The target was a SecA family profile domain-containing protein from Bacteroidota.

Target sequence: MIGAISKLFGGNKSEKDVKKITPQVEKINRFFTEYQSLSNDELRNKTNEFKQRIASHLTAIDNQINDKKTAAEELPIADINGRDIIYKEIDDLKKERDSQLEVVLLEILPESFAVVKETSRRFKENSTLECTATELDKALAVKKR

Starting minibinder: MKFNFDDDELRSMSMEELMETAEELYDEFDKRADGDEDDIEFLKSLARFSIVFLDRAEPARRR

A model of the two together, with the target as the first chain:
């Protein structure tokens, strides 16, 4: 009895499980299980989906950076001070962009790493079955004869 | 175990090295979950690794 009660309360799981890492592992495993049923095309399309989500998240900041680059190019050559000001603004925007990128990467992390796991599993499976044979591999087998 | 790869390091790795690194990162992730760690920098590094891995694994996107 005492050991069972201590295991329930003294296991610390409920009080220590507020860590951000444990929920992410659980999400990754759920997506990994789900993605095993995808075709190869559907799995590759997840990569494009992630890239589109990242690009959409960054569109506004990227447009601001490009507008600043164009403004710098349109300054008179002699306006060195104005150009220096714009490049400082671009540097500040790039720092903000890195921050926004980290946010969206963390949002997709459980999905993206689950795709990594499934992709790795399929590469190992294909290598075992020799389904990835290339014309070079076929040529090498013929020469070996 | 090293987990804070920059983009140049990841892009220089072979596909086999990336696959081995992915397994090591997941094992480290699992250990940190068991230890109740709260490490945002590890999560950020894992997130960056995942996107570069997938870009490398997609042959139509070679650049």
């Amino acid at each position: 009895m005492i050991g069972a009660i201590s295991k329930l309360f003294g296991g610390n799981k409920s009080e220590k499980d507020v860590k951000k890492i444990t929920p992410q592992v659980e999400k990754i495993n759920r997506f990994f299980t789900e993605y095993q049923s995808l075709s190869n095309d559907e799995l590759r399309n997840k990569t494009n989906e992630f890239k589109q989500r990242i690009a959409s998240h960054l569109t506004a900041i990227d447009n601001q950076i490009n507008d600043k680059k164009t403004a710098a190019e349109e300054l008179p050559i002699a306006d060195i001070n104005g150009r220096d000001i714009i490049y400082k603004e671009i540097d500040d925007l790039k720092k903000e962009r890195d921050s926004q990128l980290e946010v969206v990467l963390l949002e997709i992390l459980p999905e993206s790493f689950a795709v990594v796991k499934e992709t790795s599993r399929r590469f190992k499976e294909n290598s075992t079955l020799e389904c990835t044979a290339t014309e070079l591999d076929k040529a090498l087998a013929v020469k070996k004869r | 175990m090293k987990f804070n790869f920059d983009d140049d390091e990841l892009r220089s790795m072979s596909m086999e090295e990336l696959m081995e690194t992915a397994e090591e990162l997941y094992d480290e992730f699992d250990k940190r979950a068991d230890g109740d760690e709260d490490d945002i920098e590890f999560l950020k590094s894992l997130a960056r690794f995942s996107i570069v891995f997938l870009d490398r694994a997609e042959p139509a996107r070679r650049r």

All structures and binding outcomes described here were computed predictions, not laboratory measurements.

## Round 1: Position 53

Changing F to K at position 53, in the binder's third helix, was predicted to be very harmful. F53 had rested against target V116 and T119, whereas the lysine variant could not be placed reliably on the target. A charge probably fitted poorly where a nonpolar ring had been sheltered. The starting design remained the reference, the best design so far.

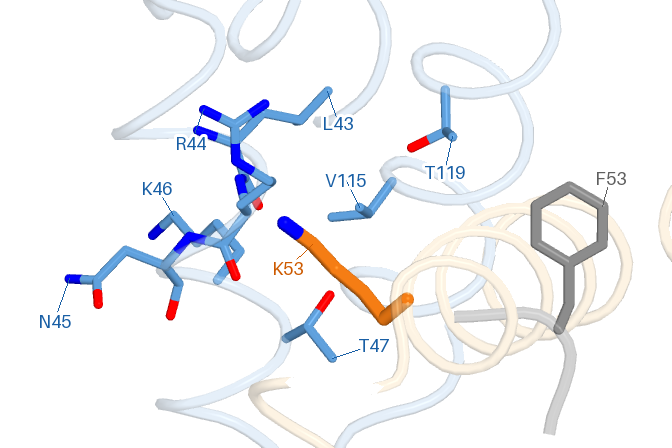
F to K at position 53, overlaid on the earlier pose, with the old side chain gray, the new one orange and target residues, including T47, V115 and T119, blue. Dashes in these pictures mark polar contacts in a single prediction; the description keeps to bonds found in a majority of the models.

## Round 2: Positions 29, 37 and 51

With F to D at position 29, E to K at position 37 and I to L at position 51, the binder was predicted to bind much more weakly. In its second helix, F29 had covered target I21, Q24, V25 and I28, but aspartate reached only V25. Binder L51 kept target L105 while losing I54 and I108, and loop position 37 had little contact to lose. Putting a short acid on a mostly greasy patch was a likely cause, though not an isolated one.

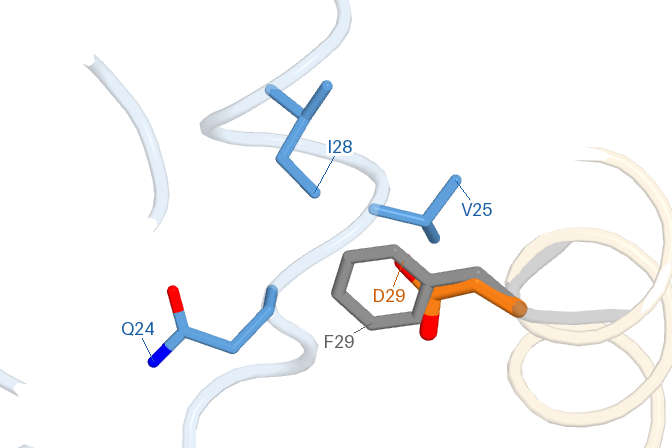
F to D at position 29 near target Q24, V25 and I28, with the old binder overlaid on the new pose.

## Round 3: Positions 26, 49 and 51

Together, Y to S at position 26, F to S at position 49 and I to L at position 51 were predicted to be harmful. Binder position 26, in the second helix, traded a hydrogen bond with target N29 for one with K117. Position 49 lost target F113, position 51 lost target I108, and the binder shifted. Removing the aromatic rings may have left too little bulk around target F113.

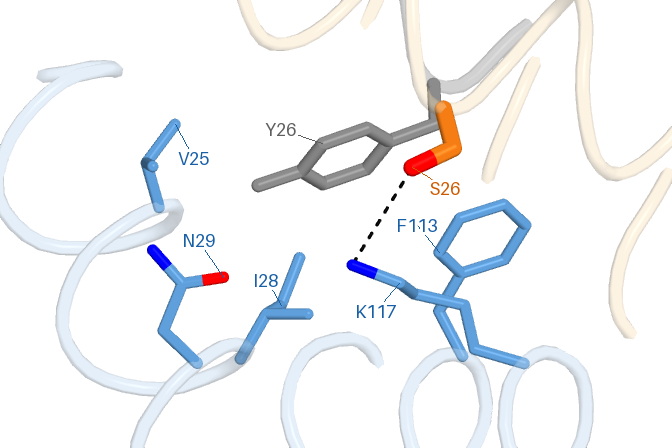
Y to S at position 26 beside target N29, F113 and K117.

## Round 4: Positions 23, 38 and 53

A variant combining E to Q at position 23, D to S at position 38 and F to V at position 53 was predicted to bind more weakly. Neutral glutamine could not keep the salt bridge to target K124, and the small valine touched target V116 but no longer T119. Loop position 38 stayed peripheral. Either lost interaction could have contributed.

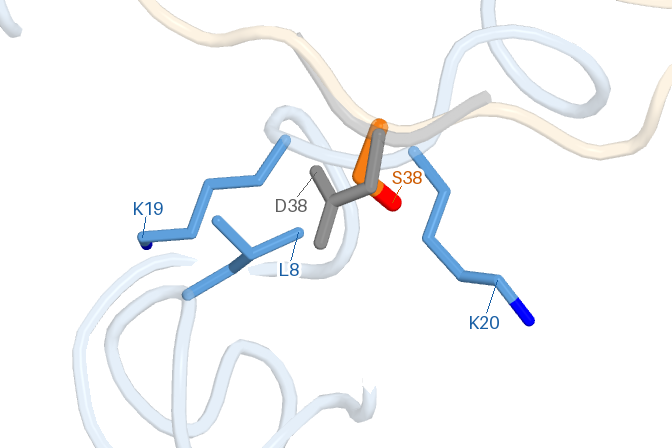
D to S at position 38 near target K19 and K20, with the old binder overlaid on the new pose.

## Round 5: Position 53

On its own, F to M at position 53 was predicted to be harmful. Methionine retained target V116 but lost T119, as valine had. Being hydrophobic was apparently not enough here, and the broad, rigid phenylalanine ring seemed better shaped to span these residues.

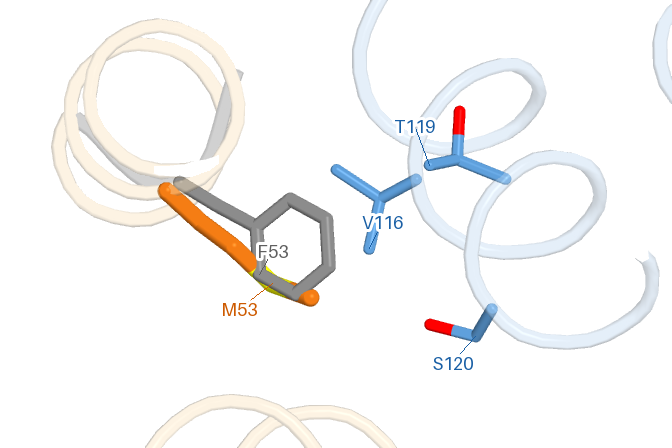
F to M at position 53 with target V116, T119 and S120.

## Round 6: Position 36

Swapping D to E at position 36 was predicted to be harmless, with no real gain. This binder loop residue made no lasting contact with the target in either form, so a slightly longer side chain of the same charge presumably had little to affect. The reference stayed as it was.

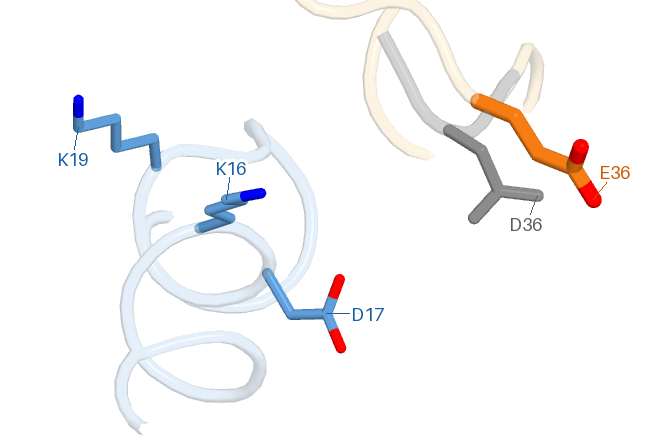
D to E at position 36 with target K16, D17 and K19.

## Round 7: Position 43

The binder with L to I at position 43 was predicted to bind about as tightly as the reference. This third-helix residue kept target I21 and lost L109, while binder S50 gained a hydrogen bond to target S112. The site seemed to tolerate a differently branched hydrophobic side chain, but the change was not kept.

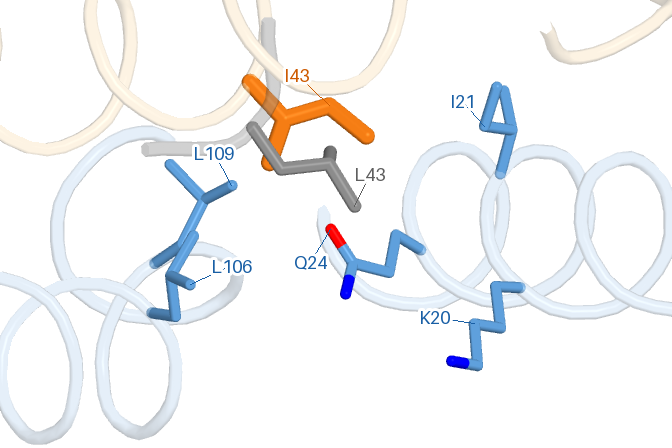
L to I at position 43 near target I21, L106 and L109.

## Round 8: Positions 26 and 61

With Y to F at position 26 and R to M at position 61, the binder was predicted to bind more tightly. Near the end of its third helix, R61 had sat close to target K51, another positive charge. Methionine instead settled among target N40, L43, R44, T119 and F123, and binder E58 gained a backbone hydrogen bond with target R44. Lacking a hydroxyl, binder F26 gave up the bond to target N29 but added contact with V116 and S120.

Replacing repulsion with nonpolar packing plausibly helped, although the credit could not be divided. This design became the reference.

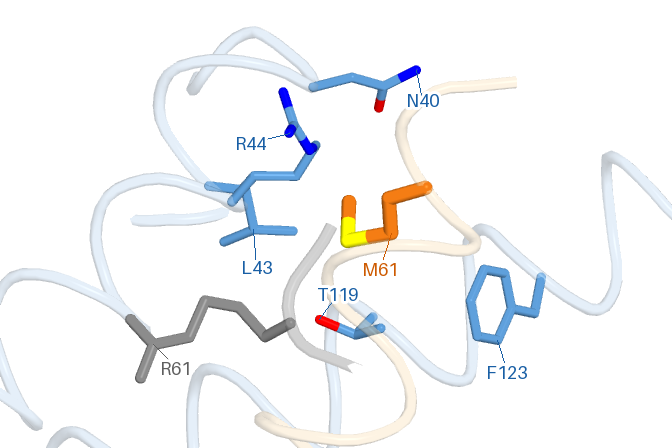
R to M at position 61 among target N40, L43, R44, T119 and F123, with the old binder overlaid on the new pose.

## Round 9: Positions 33, 54 and 57

The combination of A to F at position 33, L to V at position 54 and A to G at position 57 was predicted to be very harmful. Binder L54 had nestled among target T47, F50, S112, V115 and V116, binder A57 had touched target F123, and binder A33 had skirted target T22. No reliable bound arrangement emerged for the variant. Valine may have underfilled its pocket, glycine may have loosened the helix, or phenylalanine may have lacked room.

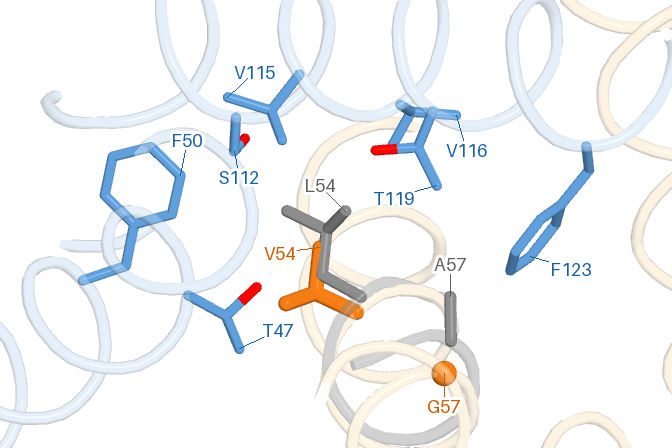
L to V at position 54 and A to G at position 57, overlaid on the earlier pose near target T47, F50, V116 and F123.

## Round 10: Position 23

Changing E to D at position 23, in the second helix, was predicted to be harmless. The shorter acid lost a hydrogen bond to target S120 but preserved the salt bridge with K124, suggesting that charge mattered more than reach. With no clear gain, it was not carried forward.

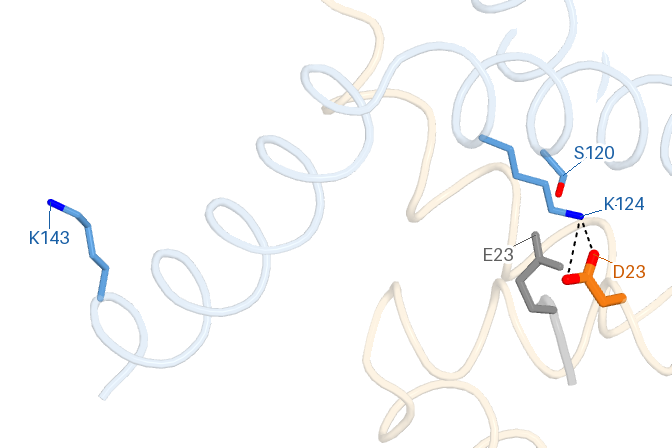
E to D at position 23 beside target S120 and K124.

## Round 11: Positions 23 and 49

A design carrying E to W at position 23 and F to W at position 49 was predicted to bind more weakly. Binder W23 lay against target S120 and K124, without glutamate's hydrogen bond or salt bridge. Binder W49 made fuller contact with target V116. The added bulk may have failed to repay the lost polar interactions.

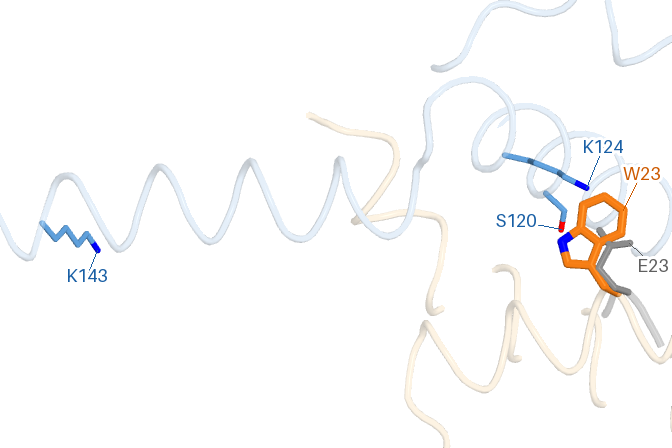
E to W at position 23 beside target S120 and K124.

## Round 12: Position 60

Going from A to V at position 60 was predicted to be helpful. Near the end of the third helix, alanine had only grazed target F123, whereas valine sat against the ring. Its extra methyl groups probably buried more nonpolar surface. Although binder D38 lost contact with target K19, this variant became the reference.

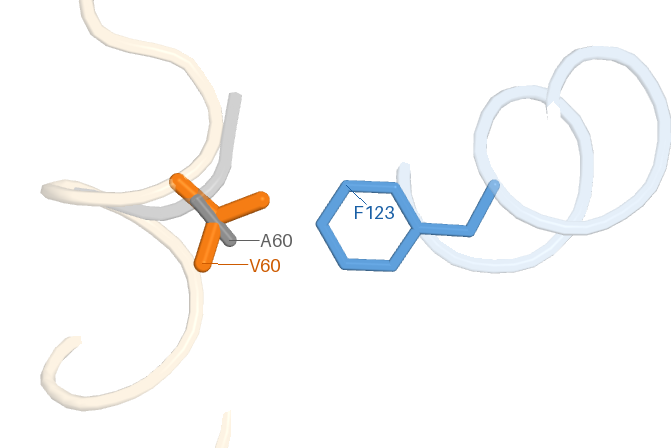
A to V at position 60 next to target F123.

## Round 13: Position 22

The change of A to E at position 22 was predicted to be harmful. This second-helix alanine had lightly brushed target V116. Glutamate reached both F113 and V116 on the target, while binder F26 lost target V116 and S120. The new contacts likely came at the price of partly burying a charge and crowding a neighbor.

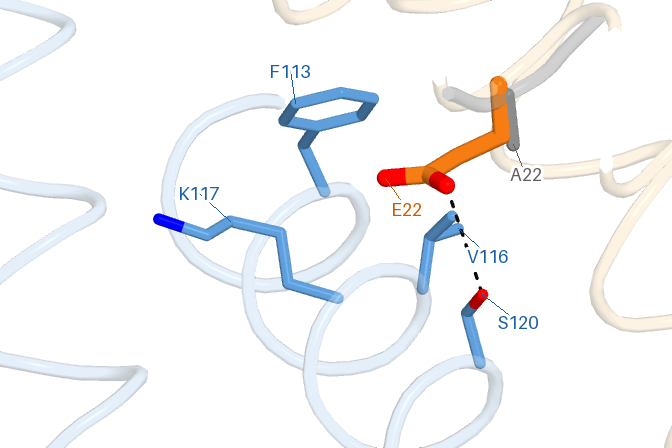
A to E at position 22 with target F113, V116, K117 and S120.

## Round 14: Positions 3 and 61

After F to L at position 3 and M to Q at position 61, the binder was predicted to bind much more weakly. Glutamine kept none of methionine's contacts around target L43 and F123. Binder E58 also lost target R44 and T47, though it gained a salt bridge to K51. Loop position 3 had no lasting target contact either way, making the polar glutamine the likelier cause, but an effect of L3 on the binder's fold remained possible.

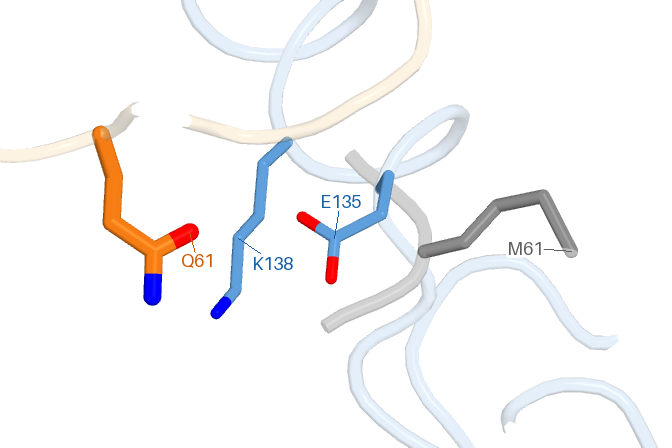
M to Q at position 61 with target E135 and K138, with the old binder overlaid on the new pose.

## Round 15: Positions 22, 33 and 61

Combining A to E at position 22, A to V at position 33 and M to Q at position 61 was predicted to be harmful. Binder E22 again met target F113 and V116 as binder F26 lost contacts, and V33 made no lasting contact. Q61 only skimmed methionine's former site, consistent with a nonpolar preference there. That faint contact might explain the smaller drop than in round 14, but the accompanying changes differed too.

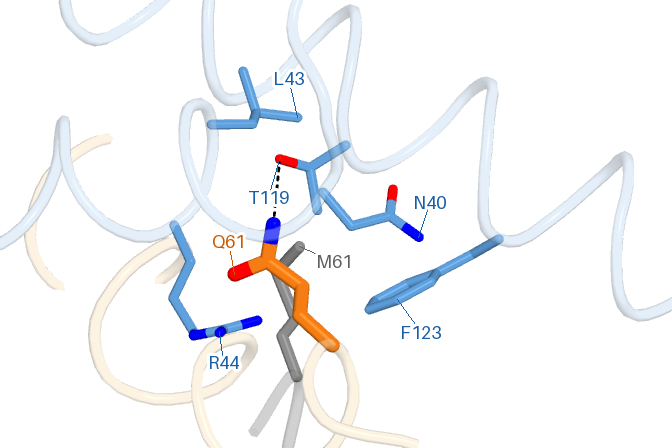
M to Q at position 61 near target N40, L43, R44, T119 and F123.

## Round 16: Positions 25, 26 and 61

The variant with L to I at position 25, F to W at position 26 and M to F at position 61 was predicted to bind more weakly. Binder I25 leaned on target F113, and binder W26 reached target V25, I28 and N29 while leaving V116 and S120. Binder F61 touched the same residues as methionine had. These contacts did not explain the decline.

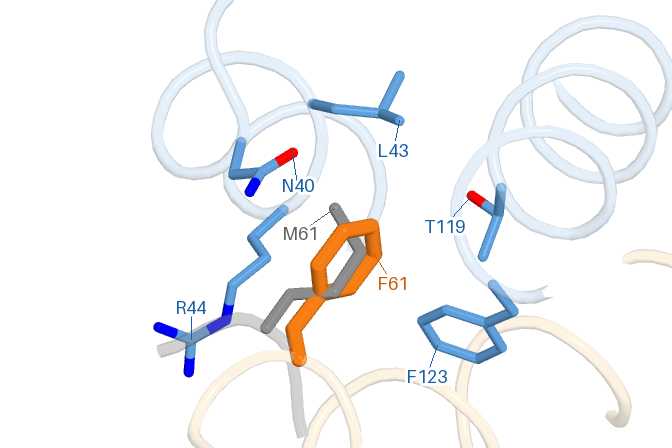
M to F at position 61 among target N40, L43, R44, T119 and F123.

## Round 17: Positions 15 and 23

Pairing M to K at position 15 with E to D at position 23 was predicted to be harmful. In the second helix, M15 had lain against target F123, a contact lysine did not keep. Binder D23 still paired with target K124, but binder E58 lost its bonds to target R44. Since aspartate alone had been tolerated in an earlier reference, lysine was the more probable cause.

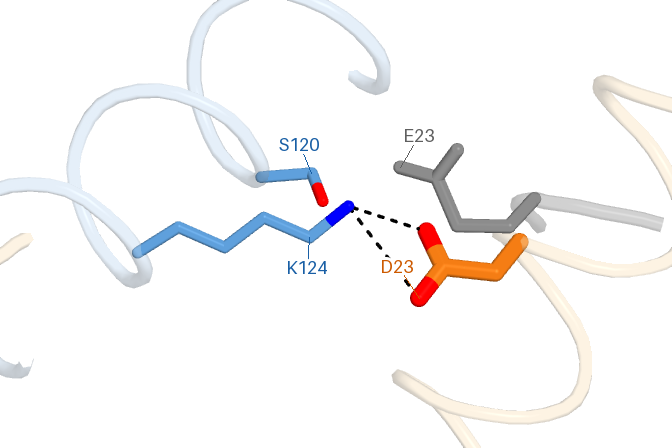
E to D at position 23 with target S120 and K124.

## Round 18: Positions 26, 29 and 40

With F to Y at position 26, F to M at position 29 and I to T at position 40, the design was predicted to bind more tightly. The restored tyrosine regained its hydrogen bond to target N29. Binder M29 lost target Q24 but still covered the hydrophobic I21, V25, I28 and F113, while position 40 moved from brushing target L106 to brushing V18. Binder A33 also recovered a backbone hydrogen bond to target T22.

Flexible methionine may have let the second helix settle better, but no change was tested alone. All were carried into the new reference.

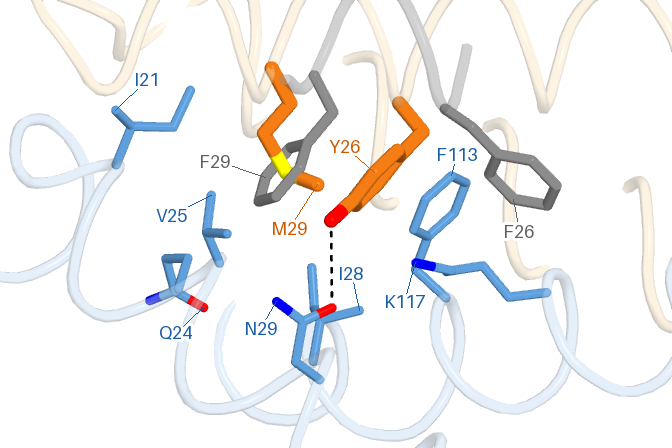
F to M at position 29 and F to Y at position 26 with target I21, V25, I28, N29 and F113.

## Round 19: Positions 39 and 62

Changing D to V at position 39 and R to K at position 62 was predicted to be harmless, without a clear benefit. Loop position 39 touched target I21 either way. Binder K62 kept contact with target R44 without the close approach of positive charges, while binder R32 lost target I21. Small effects may have cancelled, and neither change was kept.

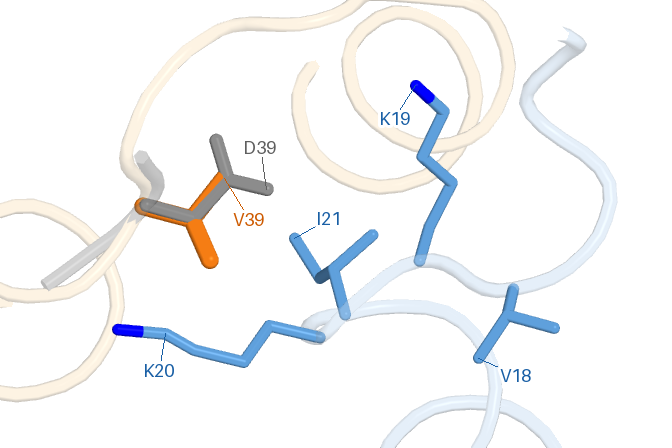
D to V at position 39 near target V18, K19, K20 and I21.

## The resulting design

The best design overall came from round 18 and was predicted to bind much more tightly than the start. It carried F to M at position 29, I to T at position 40, A to V at position 60 and R to M at position 61, with position 26 back at tyrosine.

Final sequence: MKFNFDDDELRSMSMEELMETAEELYDEMDKRADGDEDDTEFLKSLARFSIVFLDRAEPVMRR

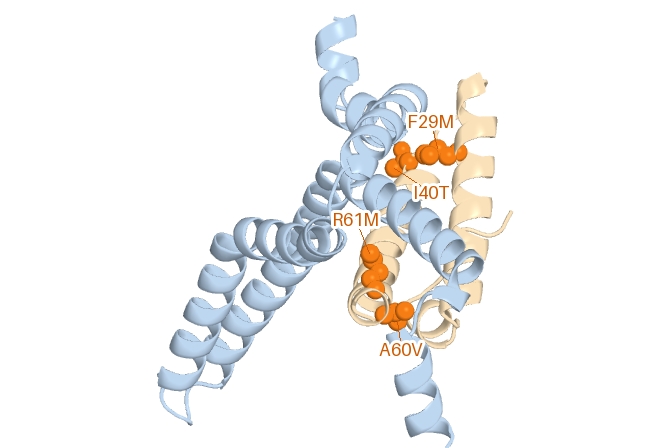
The final complex, with the target pale blue, the binder pale orange and side chains that differ from the start as orange spheres.

## What this target wants from a binder

The predictions favored a well-fitted hydrophobic face across the binder's second and third helices. Phenylalanine at position 53, against target V116 and T119, fared better than every replacement tried. Binder L54 filled the neighboring pocket, and L43, L46, A47 and I51 extended the surface toward target L105 and L109, though most were not tested individually. Around target F123, valine was favored at position 60 and, on the evidence of combined changes, methionine at positions 61 and 15. Position 29 appeared to need a nonpolar side chain for target I21, V25 and I28. Position 26 suited tyrosine or phenylalanine against target F113 and K117.

Around this face, the favored designs paired opposite charges: an acid at position 23 with target K124, binder K44 with target E102, and binder D55 with target K51.

The predictions argued against charges at positions 22 and 53 and, less directly, against charges at 15 and 29 or a polar residue at 61. Designs that introduced tryptophan at 23, 26 or 49 also fared worse, suggesting that shape and matching chemistry mattered more than added bulk.